# Swapping side chains on a nanobody against a DUF1858 protein

The target is a small DUF1858 domain-containing protein from Desulfobacter. The site of interest spans helical surface and a neighboring cysteine-rich loop. The binder is a nanobody, with three variable loops, CDR1 to CDR3, on a supporting framework.

Target sequence: MTDKSENSSSTGAIEPGMTVLDIVSTYSATQEVFKRWDDKAGECICCNALFEPLETVSEKYNLDLSALVQELKKAADNCRNRINP

Starting nanobody: EVQLQASGGGLVQAGGSLRLSCAASGRTDSLYAMAWFRQAPGKEREFVTAIAWSDGRRSYTDSVKGRFTISRDNAKNTVYLEMNSLKPEDTAVYYCATFLDRKDPNGYPRFLILYWGQGTQVTVSS

Co-folded model of the target and the binder:
């Protein structure tokens, strides 16, 4: 009843098919992850691929998709960087 | 600061249509994109659609493709969401959001800032 075996991942809300926009709008701290990955991409991912799924982003910039997803999940769990007044 | 005013919600029968508006005011010279999100009772807020400010590129979540259309009026800093073929599962509070592109004056990489507006209720009866 209370035992949820459905998903033991910390968030489960970040999937490779989600767009950059979906992710940063849901979890504000994830924008910082993309900024760190901008160096690998050679440009601002959020600025140039906001409407692209992570799968497309990884292909466009030749990025490690699973590593990117893992970092995004960690940031989403830490959502401590949400905008505080 | 940017302020967002969403309007146009209401009660409608399944199969019906509504048009939402979201007007942005304040510091709007850095608008990058505007978006709609929704939150049904007891559920997490979810992405619905967005439109890029400069080139008009649109994105839609799968459940609304073919039924919802986002458009923009850059002169009025306003986006519109035309919702057709509404279903009871579309019932939610709809939130307008905007992404601002803040450029570093020293030429360092840009970043986006997300602002949220007040919600407008959409209720679709079966």
């Amino acid at each position: 009843m209370t035992d949820k075996s459905e998903n033991s991942s910390s968030t489960g809300a970040i999937e490779p098919g989600m767009t950059v926009l979906d992710i940063v709008s849901t979890y504000s701290a994830t924008q910082e992850v993309f900024k760190r990955w901008d160096d690998k991409a050679g440009e601002c991912i959020c600025c140039n691929a906001l409407f692209e799924p992570l799968e497309t982003v990884s292909e466009k910039y030749n990025l490690d998709l699973s590593a990117l997803v893992q970092e995004l999940k960690k940031a989403a769990d830490n959502c401590r960087n949400r905008i505080n007044p | 600061e940017v302020q967002l005013q969403a309007s146009g919600g209401g009660l409608v029968q399944a199969g019906g249509s509504l048009r939402l508006s979201c007007a942005a005011s304040g510091r709007t010279d850095s608008l990058y994109a505007m978006a709609w999100f929704r939150q049904a009772p007891g559920k997490e807020r979810e992405f619905v659609t967005a439109i890029a400010w400069s080139d008009g590129r649109r994105s839609y979540t799968d459940s609304v493709k073919g039924r919802f259309t986002i458009s923009r009026d850059n002169a009025k800093n306003t986006v519109y969401l035309e919702m057709n073929s509404l279903k009871p599962e579309d019932t939610a509070v709809y939130y307008c959001a905007t992404f601002l592109d803040r450029k570093d004056p020293n030429g360092y990489p840009r970043f986006l800032i997300l602002y949220w507006g007040q919600g407008t209720q959409v209720t679709v009866s079966s």

Residues are numbered sequentially along each chain, not by an antibody scheme. On the target, the helical part of the site includes Leu21, Ser25, Gln31, Lys35 and Asp38, while the loop includes Cys44, Cys46, Cys47, Leu50, Phe51 and Glu52.

All structures here are computed, and every effect on binding is judged from those models rather than measured. Each mutant is built from the best design so far, the incumbent, and compared with it. Swaps are always in the nanobody. The starting design is the first incumbent, and it has no reliable placement on the target.

## Alanine 50 to arginine

Binding after this CDR2 swap is predicted to be worse than the incumbent's. A methyl group becomes a long, charged side chain, but neither version docks convincingly, so no contact explains the loss.

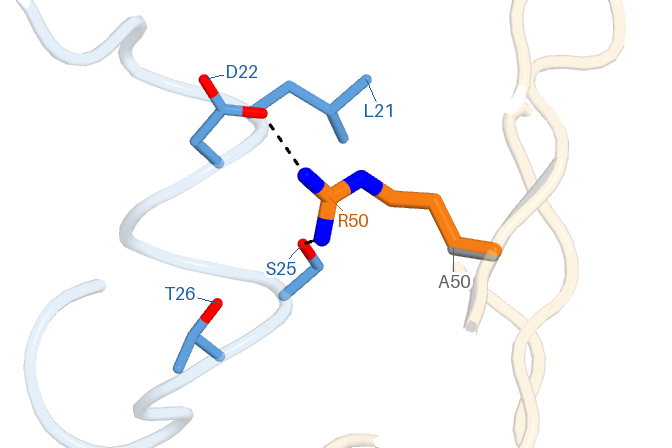
Alanine 50 to arginine near target Leu21, Asp22, Ser25 and Thr26, with the old binder overlaid on the new pose, the old side chain gray, the new one orange and target residues blue. Throughout, dashed lines are the polar contacts of just the one model drawn; some don't hold up in repeat predictions, and the text doesn't count them.

## Phenylalanine 99 to leucine

With leucine at this CDR3 position, the modelled complex is likely looser than the incumbent's. The side chain stays hydrophobic but loses its ring. The pose remains too uncertain to say what that ring touches.

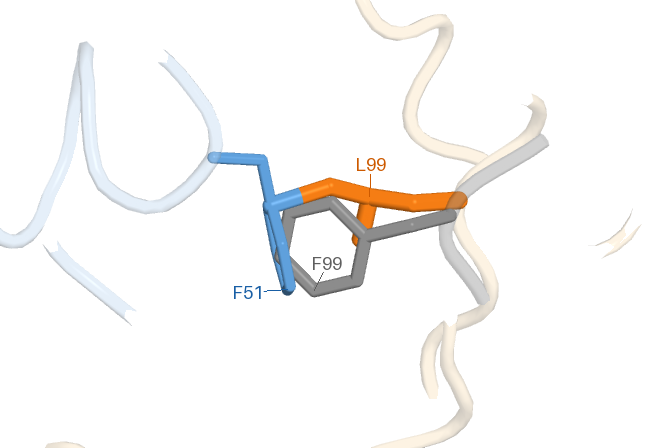
Phenylalanine 99 to leucine near target Phe51, with the old binder overlaid on the new pose.

## Leucine 112 to methionine

My read on the prediction for this CDR3 swap: probably no real difference. Methionine is a more flexible hydrophobe of similar size, and the nanobody still finds no definite seat. The incumbent stays.

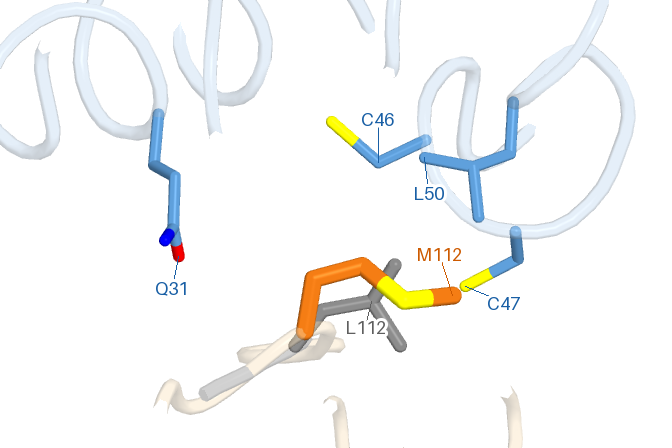
Leucine 112 to methionine beside target Gln31, Cys46, Cys47 and Leu50.

## Alanine 50 to phenylalanine and phenylalanine 111 to valine

Predicted binding after these two swaps falls below the incumbent's. CDR2 gains a ring and CDR3 loses one, with the placement still unresolved. Both large replacements for Ala50 have fared poorly, though here the blame cannot be assigned.

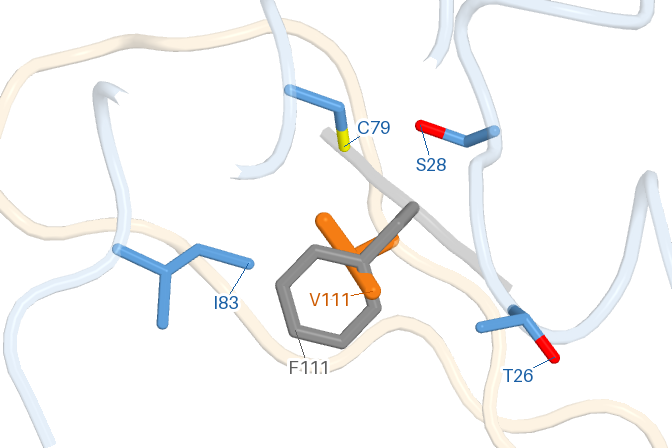
Phenylalanine 111 to valine near target Thr26, Ser28, Cys79 and Ile83, with the old binder overlaid on the new pose.

## Alanine 33 to serine and arginine 57 to leucine

The complex bearing this pair is expected to be looser than the incumbent's. CDR1 gains a hydroxyl and CDR2 gives up a positive charge. Without a trustworthy pose, neither can be tied to a contact.

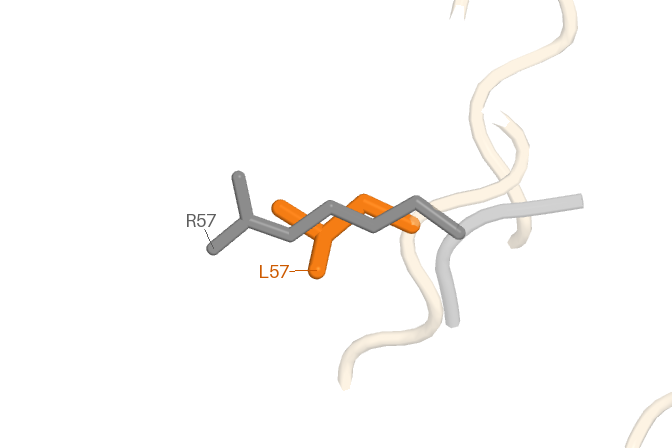
Arginine 57 to leucine, with the old binder overlaid on the new pose and no target residue close enough to draw.

## Aspartate 55 to glycine and arginine 102 to isoleucine

The prediction here reads as a probable gain in affinity, and this mutant becomes the incumbent. The nanobody now has a pose that can be interpreted, yet neither Gly55 in CDR2 nor Ile102 in CDR3 keeps steady contact with the target.

The benefit may be indirect. Glycine permits backbone turns that other residues resist, and removing charges could change how the loops settle. The two swaps are carried forward together, with their shares unknown.

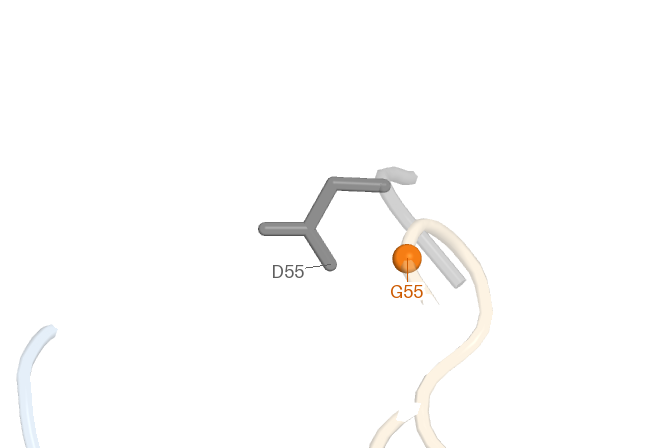
Aspartate 55 to glycine, with no target residue close enough to draw.

## Alanine 52 to valine and leucine 112 to phenylalanine

This mutant's computed binding is worse than the incumbent's. Before the swaps, Ala52 in CDR2 rests against target Phe51, and Leu112 nestles against target Cys46, Cys47 and Leu50. Afterward the pose becomes unreliable. Either the branched valine or the broad ring might fit badly on these nonpolar patches.

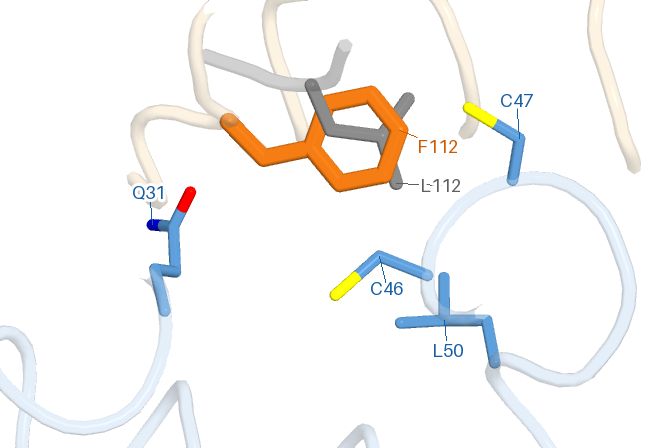
Leucine 112 to phenylalanine beside target Gln31, Cys46, Cys47 and Leu50.

## Tyrosine 32 to histidine

With histidine at this CDR1 position, the predicted complex is likely tighter, making this the new incumbent. Tyr32 hydrogen bonds to the backbone of target Cys47 and leans on both Cys47 and Leu50. His32 keeps the bond and the Cys47 packing but lets go of Leu50.

The contacts alone do not explain the gain. Perhaps the smaller ring reaches the backbone with less crowding.

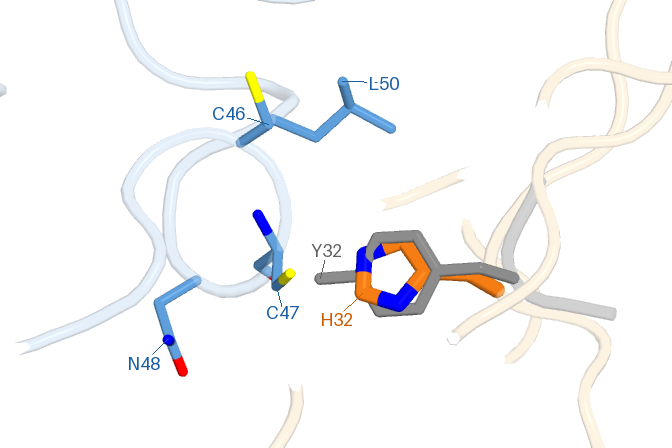
Tyrosine 32 to histidine beside target Cys46, Cys47, Asn48 and Leu50.

## Phenylalanine 99 to leucine and leucine 114 to histidine

My read of the models is a probable loss in affinity. Phe99 spans target Leu21 and Leu50, linking helix and loop, whereas Leu99 reaches only Leu50. Position 114, also in CDR3, has no lasting contact in either form.

The pose shifts. Phe111 gains a backbone hydrogen bond to target Gln31 and packing on Cys46, and Ile113 meets target Ser25. However, His32 loses its hold on target Cys47, and Leu112 leaves Cys46. New contacts evidently need not repay those they displace.

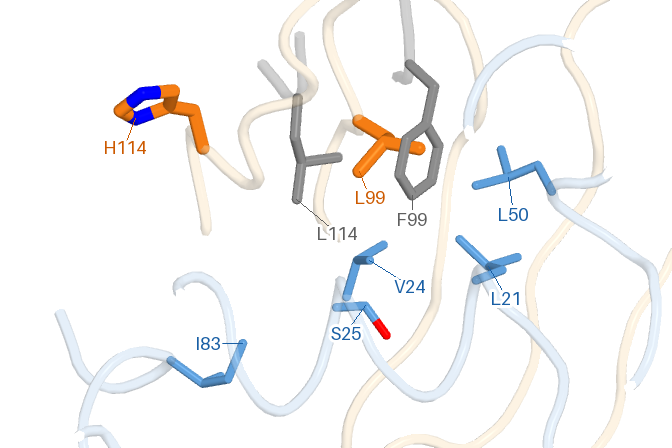
Phenylalanine 99 to leucine and leucine 114 to histidine, with target Leu21, Val24, Ser25, Leu50 and Ile83.

## Phenylalanine 99 to valine and leucine 112 to phenylalanine

Binding with these swaps is predicted to be weaker than the incumbent's. Val99 keeps target Leu50 but misses Leu21, and Phe112 fails to hold the cysteine patch that leucine covers. Ala50 also loses target Leu21, and Arg57 loses its hydrogen bond to the backbone of target Phe51. Both swaps are hydrophobic, which suggests that shape matters as well as greasiness.

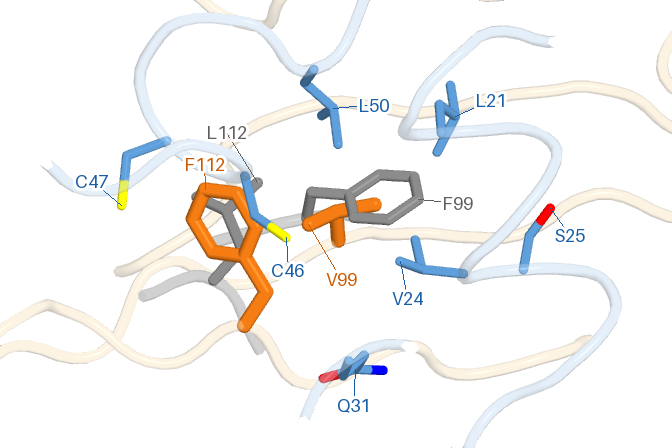
Leucine 112 to phenylalanine and phenylalanine 99 to valine, with target Leu21, Val24, Ser25, Gln31, Cys46, Cys47 and Leu50.

## Serine 59 to lysine and phenylalanine 99 to leucine

This pair likely gives a looser modelled complex than the incumbent. Lys59 in CDR2 lies against target Phe51, as serine does. Leu99 keeps target Leu21 this time and loses Leu50, again apparently unable to cover both. Elsewhere, Ala33 leaves target Phe51, Arg57 drops its backbone bond there, and Leu112 leaves target Cys47.

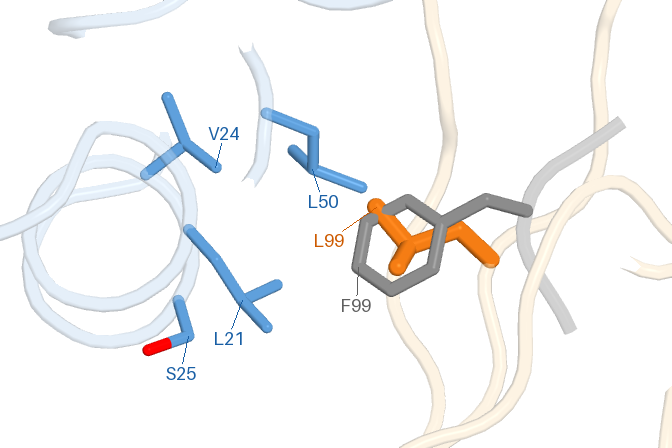
Phenylalanine 99 to leucine beside target Leu21, Val24, Ser25 and Leu50.

## Arginine 57 to phenylalanine

I read this prediction as a probable drop in affinity. Arg57 packs against target Phe51, hydrogen bonds to its backbone and forms a salt bridge with target Glu52. Phenylalanine keeps only the packing, and a new contact between Phe111 and target Gln31 does not rescue it.

Because this swap stands alone, it is good evidence that arginine's polar tip is useful beside the acidic Glu52.

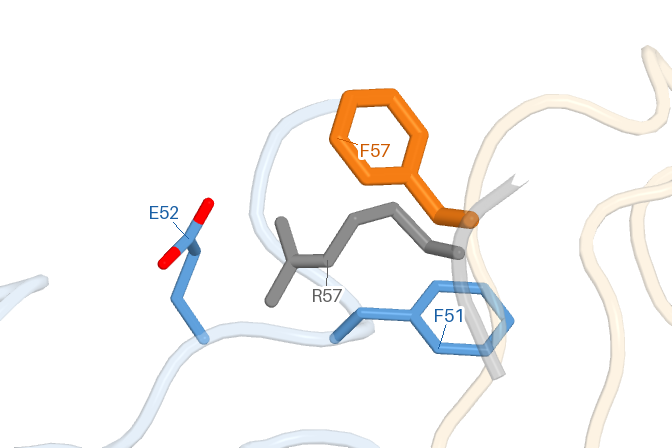
Arginine 57 to phenylalanine beside target Phe51 and Glu52.

## Histidine 32 to tryptophan and phenylalanine 111 to threonine

Computed binding after these swaps is poorer than the incumbent's. Trp32 preserves histidine's packing and backbone bond at target Cys47. Phe111 only grazes target Lys35, Cys44 and Cys47, and Thr111 similarly brushes Gln31, Lys35 and Cys47.

The visible losses lie elsewhere: Pro109 leaves target Cys47, and Arg57 loses its bond to the Phe51 backbone. Either swap might disturb how the loops sit.

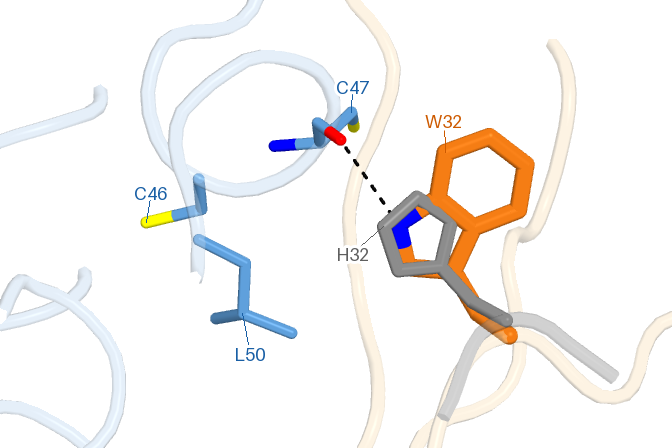
Histidine 32 to tryptophan beside target Cys46, Cys47 and Leu50.

## Isoleucine 51 to valine and phenylalanine 99 to aspartate

The complex with this pair is predicted to be far looser than the incumbent's, and its pose is no longer dependable. Ile51 in CDR2 only skims target Phe51, while Phe99 covers target Leu21 and Leu50. Aspartate is the likelier culprit, since burying a charge against leucines is costly, but the swaps are not tested apart.

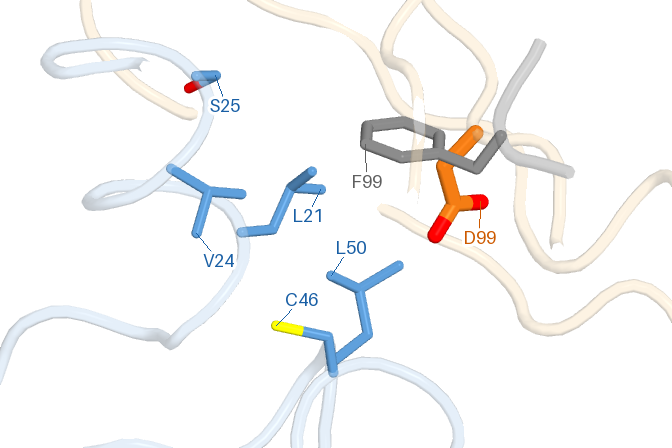
Phenylalanine 99 to aspartate beside target Leu21, Val24, Ser25, Cys46 and Leu50.

## Isoleucine 51 to tryptophan and alanine 52 to isoleucine

My read on these models: probably a large loss in affinity. The original residues sit by target Phe51, Ile51 glancing off it and Ala52 packing against it. The mutant has no credible placement. Tryptophan may disrupt the base of CDR2, or isoleucine, which like valine branches next to the backbone, may be awkward at 52.

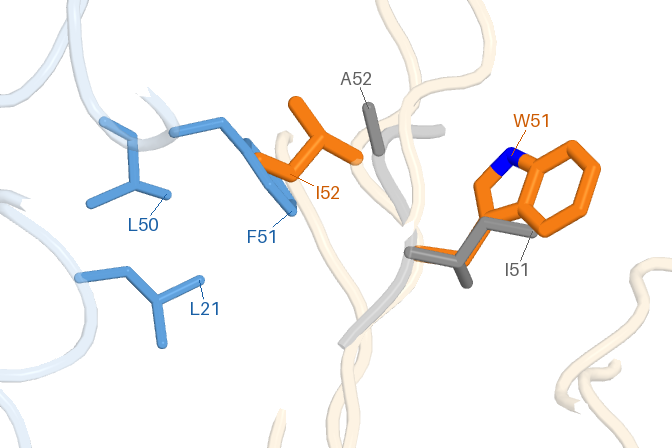
Alanine 52 to isoleucine and isoleucine 51 to tryptophan, overlaid on the earlier design's pose, with target Leu21, Leu50 and Phe51.

## Alanine 33 to glutamine and leucine 114 to phenylalanine

Binding of this mutant is expected to be worse than the incumbent's. Ala33 simply touches target Phe51. Gln33 hydrogen bonds to target Glu52 and the backbones of Asn48, Leu50 and Phe51, and packs on Ala49 and Phe51. Phe114 reaches target Leu21, where leucine has no steady partner.

These attractive contacts belong to a different pose, so they are not additions to the existing interface. One residue's rich network says little about the whole complex.

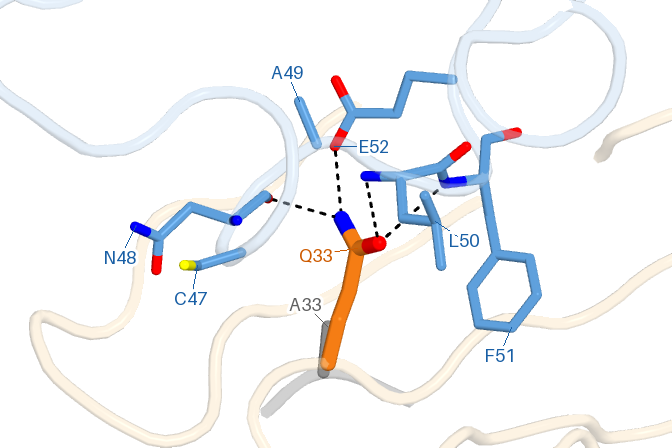
Alanine 33 to glutamine with target Cys47, Asn48, Ala49, Leu50, Phe51 and Glu52, the old binder overlaid on the new pose.

## Arginine 57 to leucine and leucine 112 to methionine

These swaps likely loosen the predicted complex relative to the incumbent. Leu57 retains packing on target Phe51 but forfeits the backbone bond and the Glu52 salt bridge, as phenylalanine does. Met112 holds target Cys46 and Leu50 but misses Cys47. I suspect position 57 more, although methionine's earlier neutral result comes from a design without a clear pose.

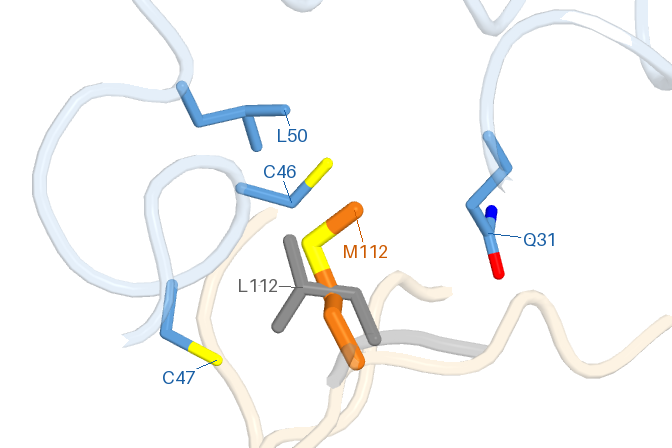
Leucine 112 to methionine beside target Gln31, Cys46, Cys47 and Leu50.

## Leucine 112 to valine

The prediction suggests no real difference in affinity, so the incumbent stays. Val112 keeps target Cys46 and Cys47, gives up Leu50, and hydrogen bonds through its own backbone to target Gln31. Ala50 meanwhile loses target Leu21. The new bond may offset the reduced packing.

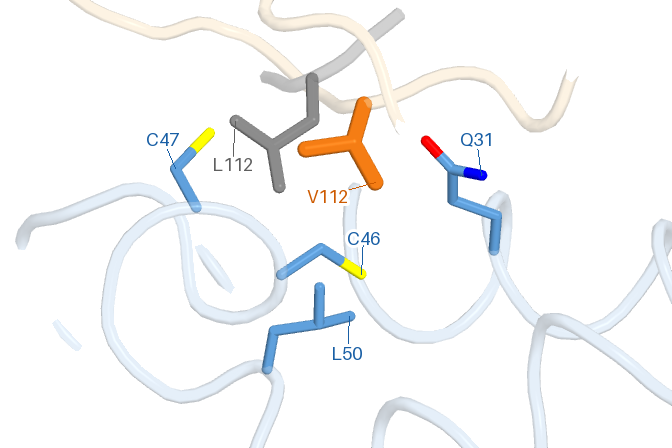
Leucine 112 to valine beside target Gln31, Cys46, Cys47 and Leu50.

## Alanine 52 to leucine and arginine 110 to isoleucine

Predicted binding after these swaps is far better than the incumbent's, and both are kept. Leu52 packs on target Phe51 as alanine does, but offers more nonpolar surface. It branches farther from the backbone than valine or isoleucine, which may let it fit. In CDR3, Arg110 only brushes target Asp38, Cys44 and Cys47. Ile110 stays just as peripheral, also grazing Lys35, and removes a positive charge near that lysine.

Framework Phe37 gains target Leu21, and Phe111 gains Gln31. Ala33 leaves target Phe51, Ala50 leaves Leu21, and Arg57 loses its backbone bond. The interface seems to resettle, and neither swap can take sole credit.

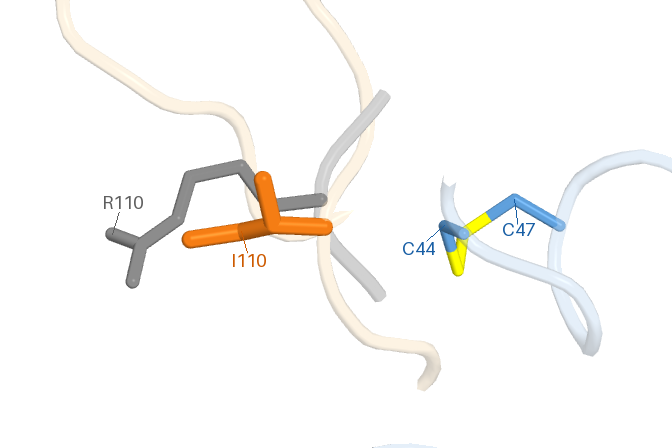
Arginine 110 to isoleucine beside target Cys44 and Cys47.

## The resulting design

That mutant is the best overall, with a confidently modelled interface and far better predicted binding than the start. It carries tyrosine 32 to histidine, alanine 52 to leucine, aspartate 55 to glycine, arginine 102 to isoleucine and arginine 110 to isoleucine.

Final nanobody: EVQLQASGGGLVQAGGSLRLSCAASGRTDSLHAMAWFRQAPGKEREFVTAILWSGGRRSYTDSVKGRFTISRDNAKNTVYLEMNSLKPEDTAVYYCATFLDIKDPNGYPIFLILYWGQGTQVTVSS

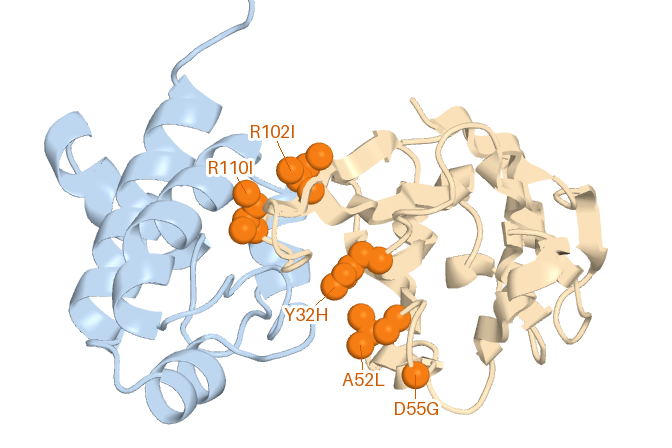
The whole final complex, with the target pale blue, the binder pale orange and side chains that differ from the start as orange spheres.

## What this target wants from a binder

The predictions favor a largely nonpolar interface with well-placed polar anchors. Around target Phe51, CDR2 supplies Ala50, Leu52, Arg57 and Ser59. Arginine suits 57 because it can both pack and pair with target Glu52. Its backbone bond appears dispensable, since the best design lacks it.

At the target's cysteine loop, the models favor histidine over tyrosine at 32, bonding to the Cys47 backbone, with Pro109 packed against the same cysteine. Position 112 suits an aliphatic side chain, leucine or valine, against target Cys46 and Cys47, with its backbone bonded to Gln31.

Phenylalanine is preferred at 99, bridging target Leu21 and Leu50. On the target's helices, framework Phe37 and Phe47 cover Leu21, Phe37 and Leu114 meet Ser25, and Phe111 lies against Gln31 and Lys35. Gly55, Ile102 and Ile110 belong to favored pairs but make little or no direct contact.

The predictions argue against shrinking or charging position 99 and against a purely hydrophobic residue at 57. More tentatively, since the evidence comes from paired swaps or uncertain poses, they disfavor a ring at 112, bulk at 50 or 51, and valine or isoleucine at 52.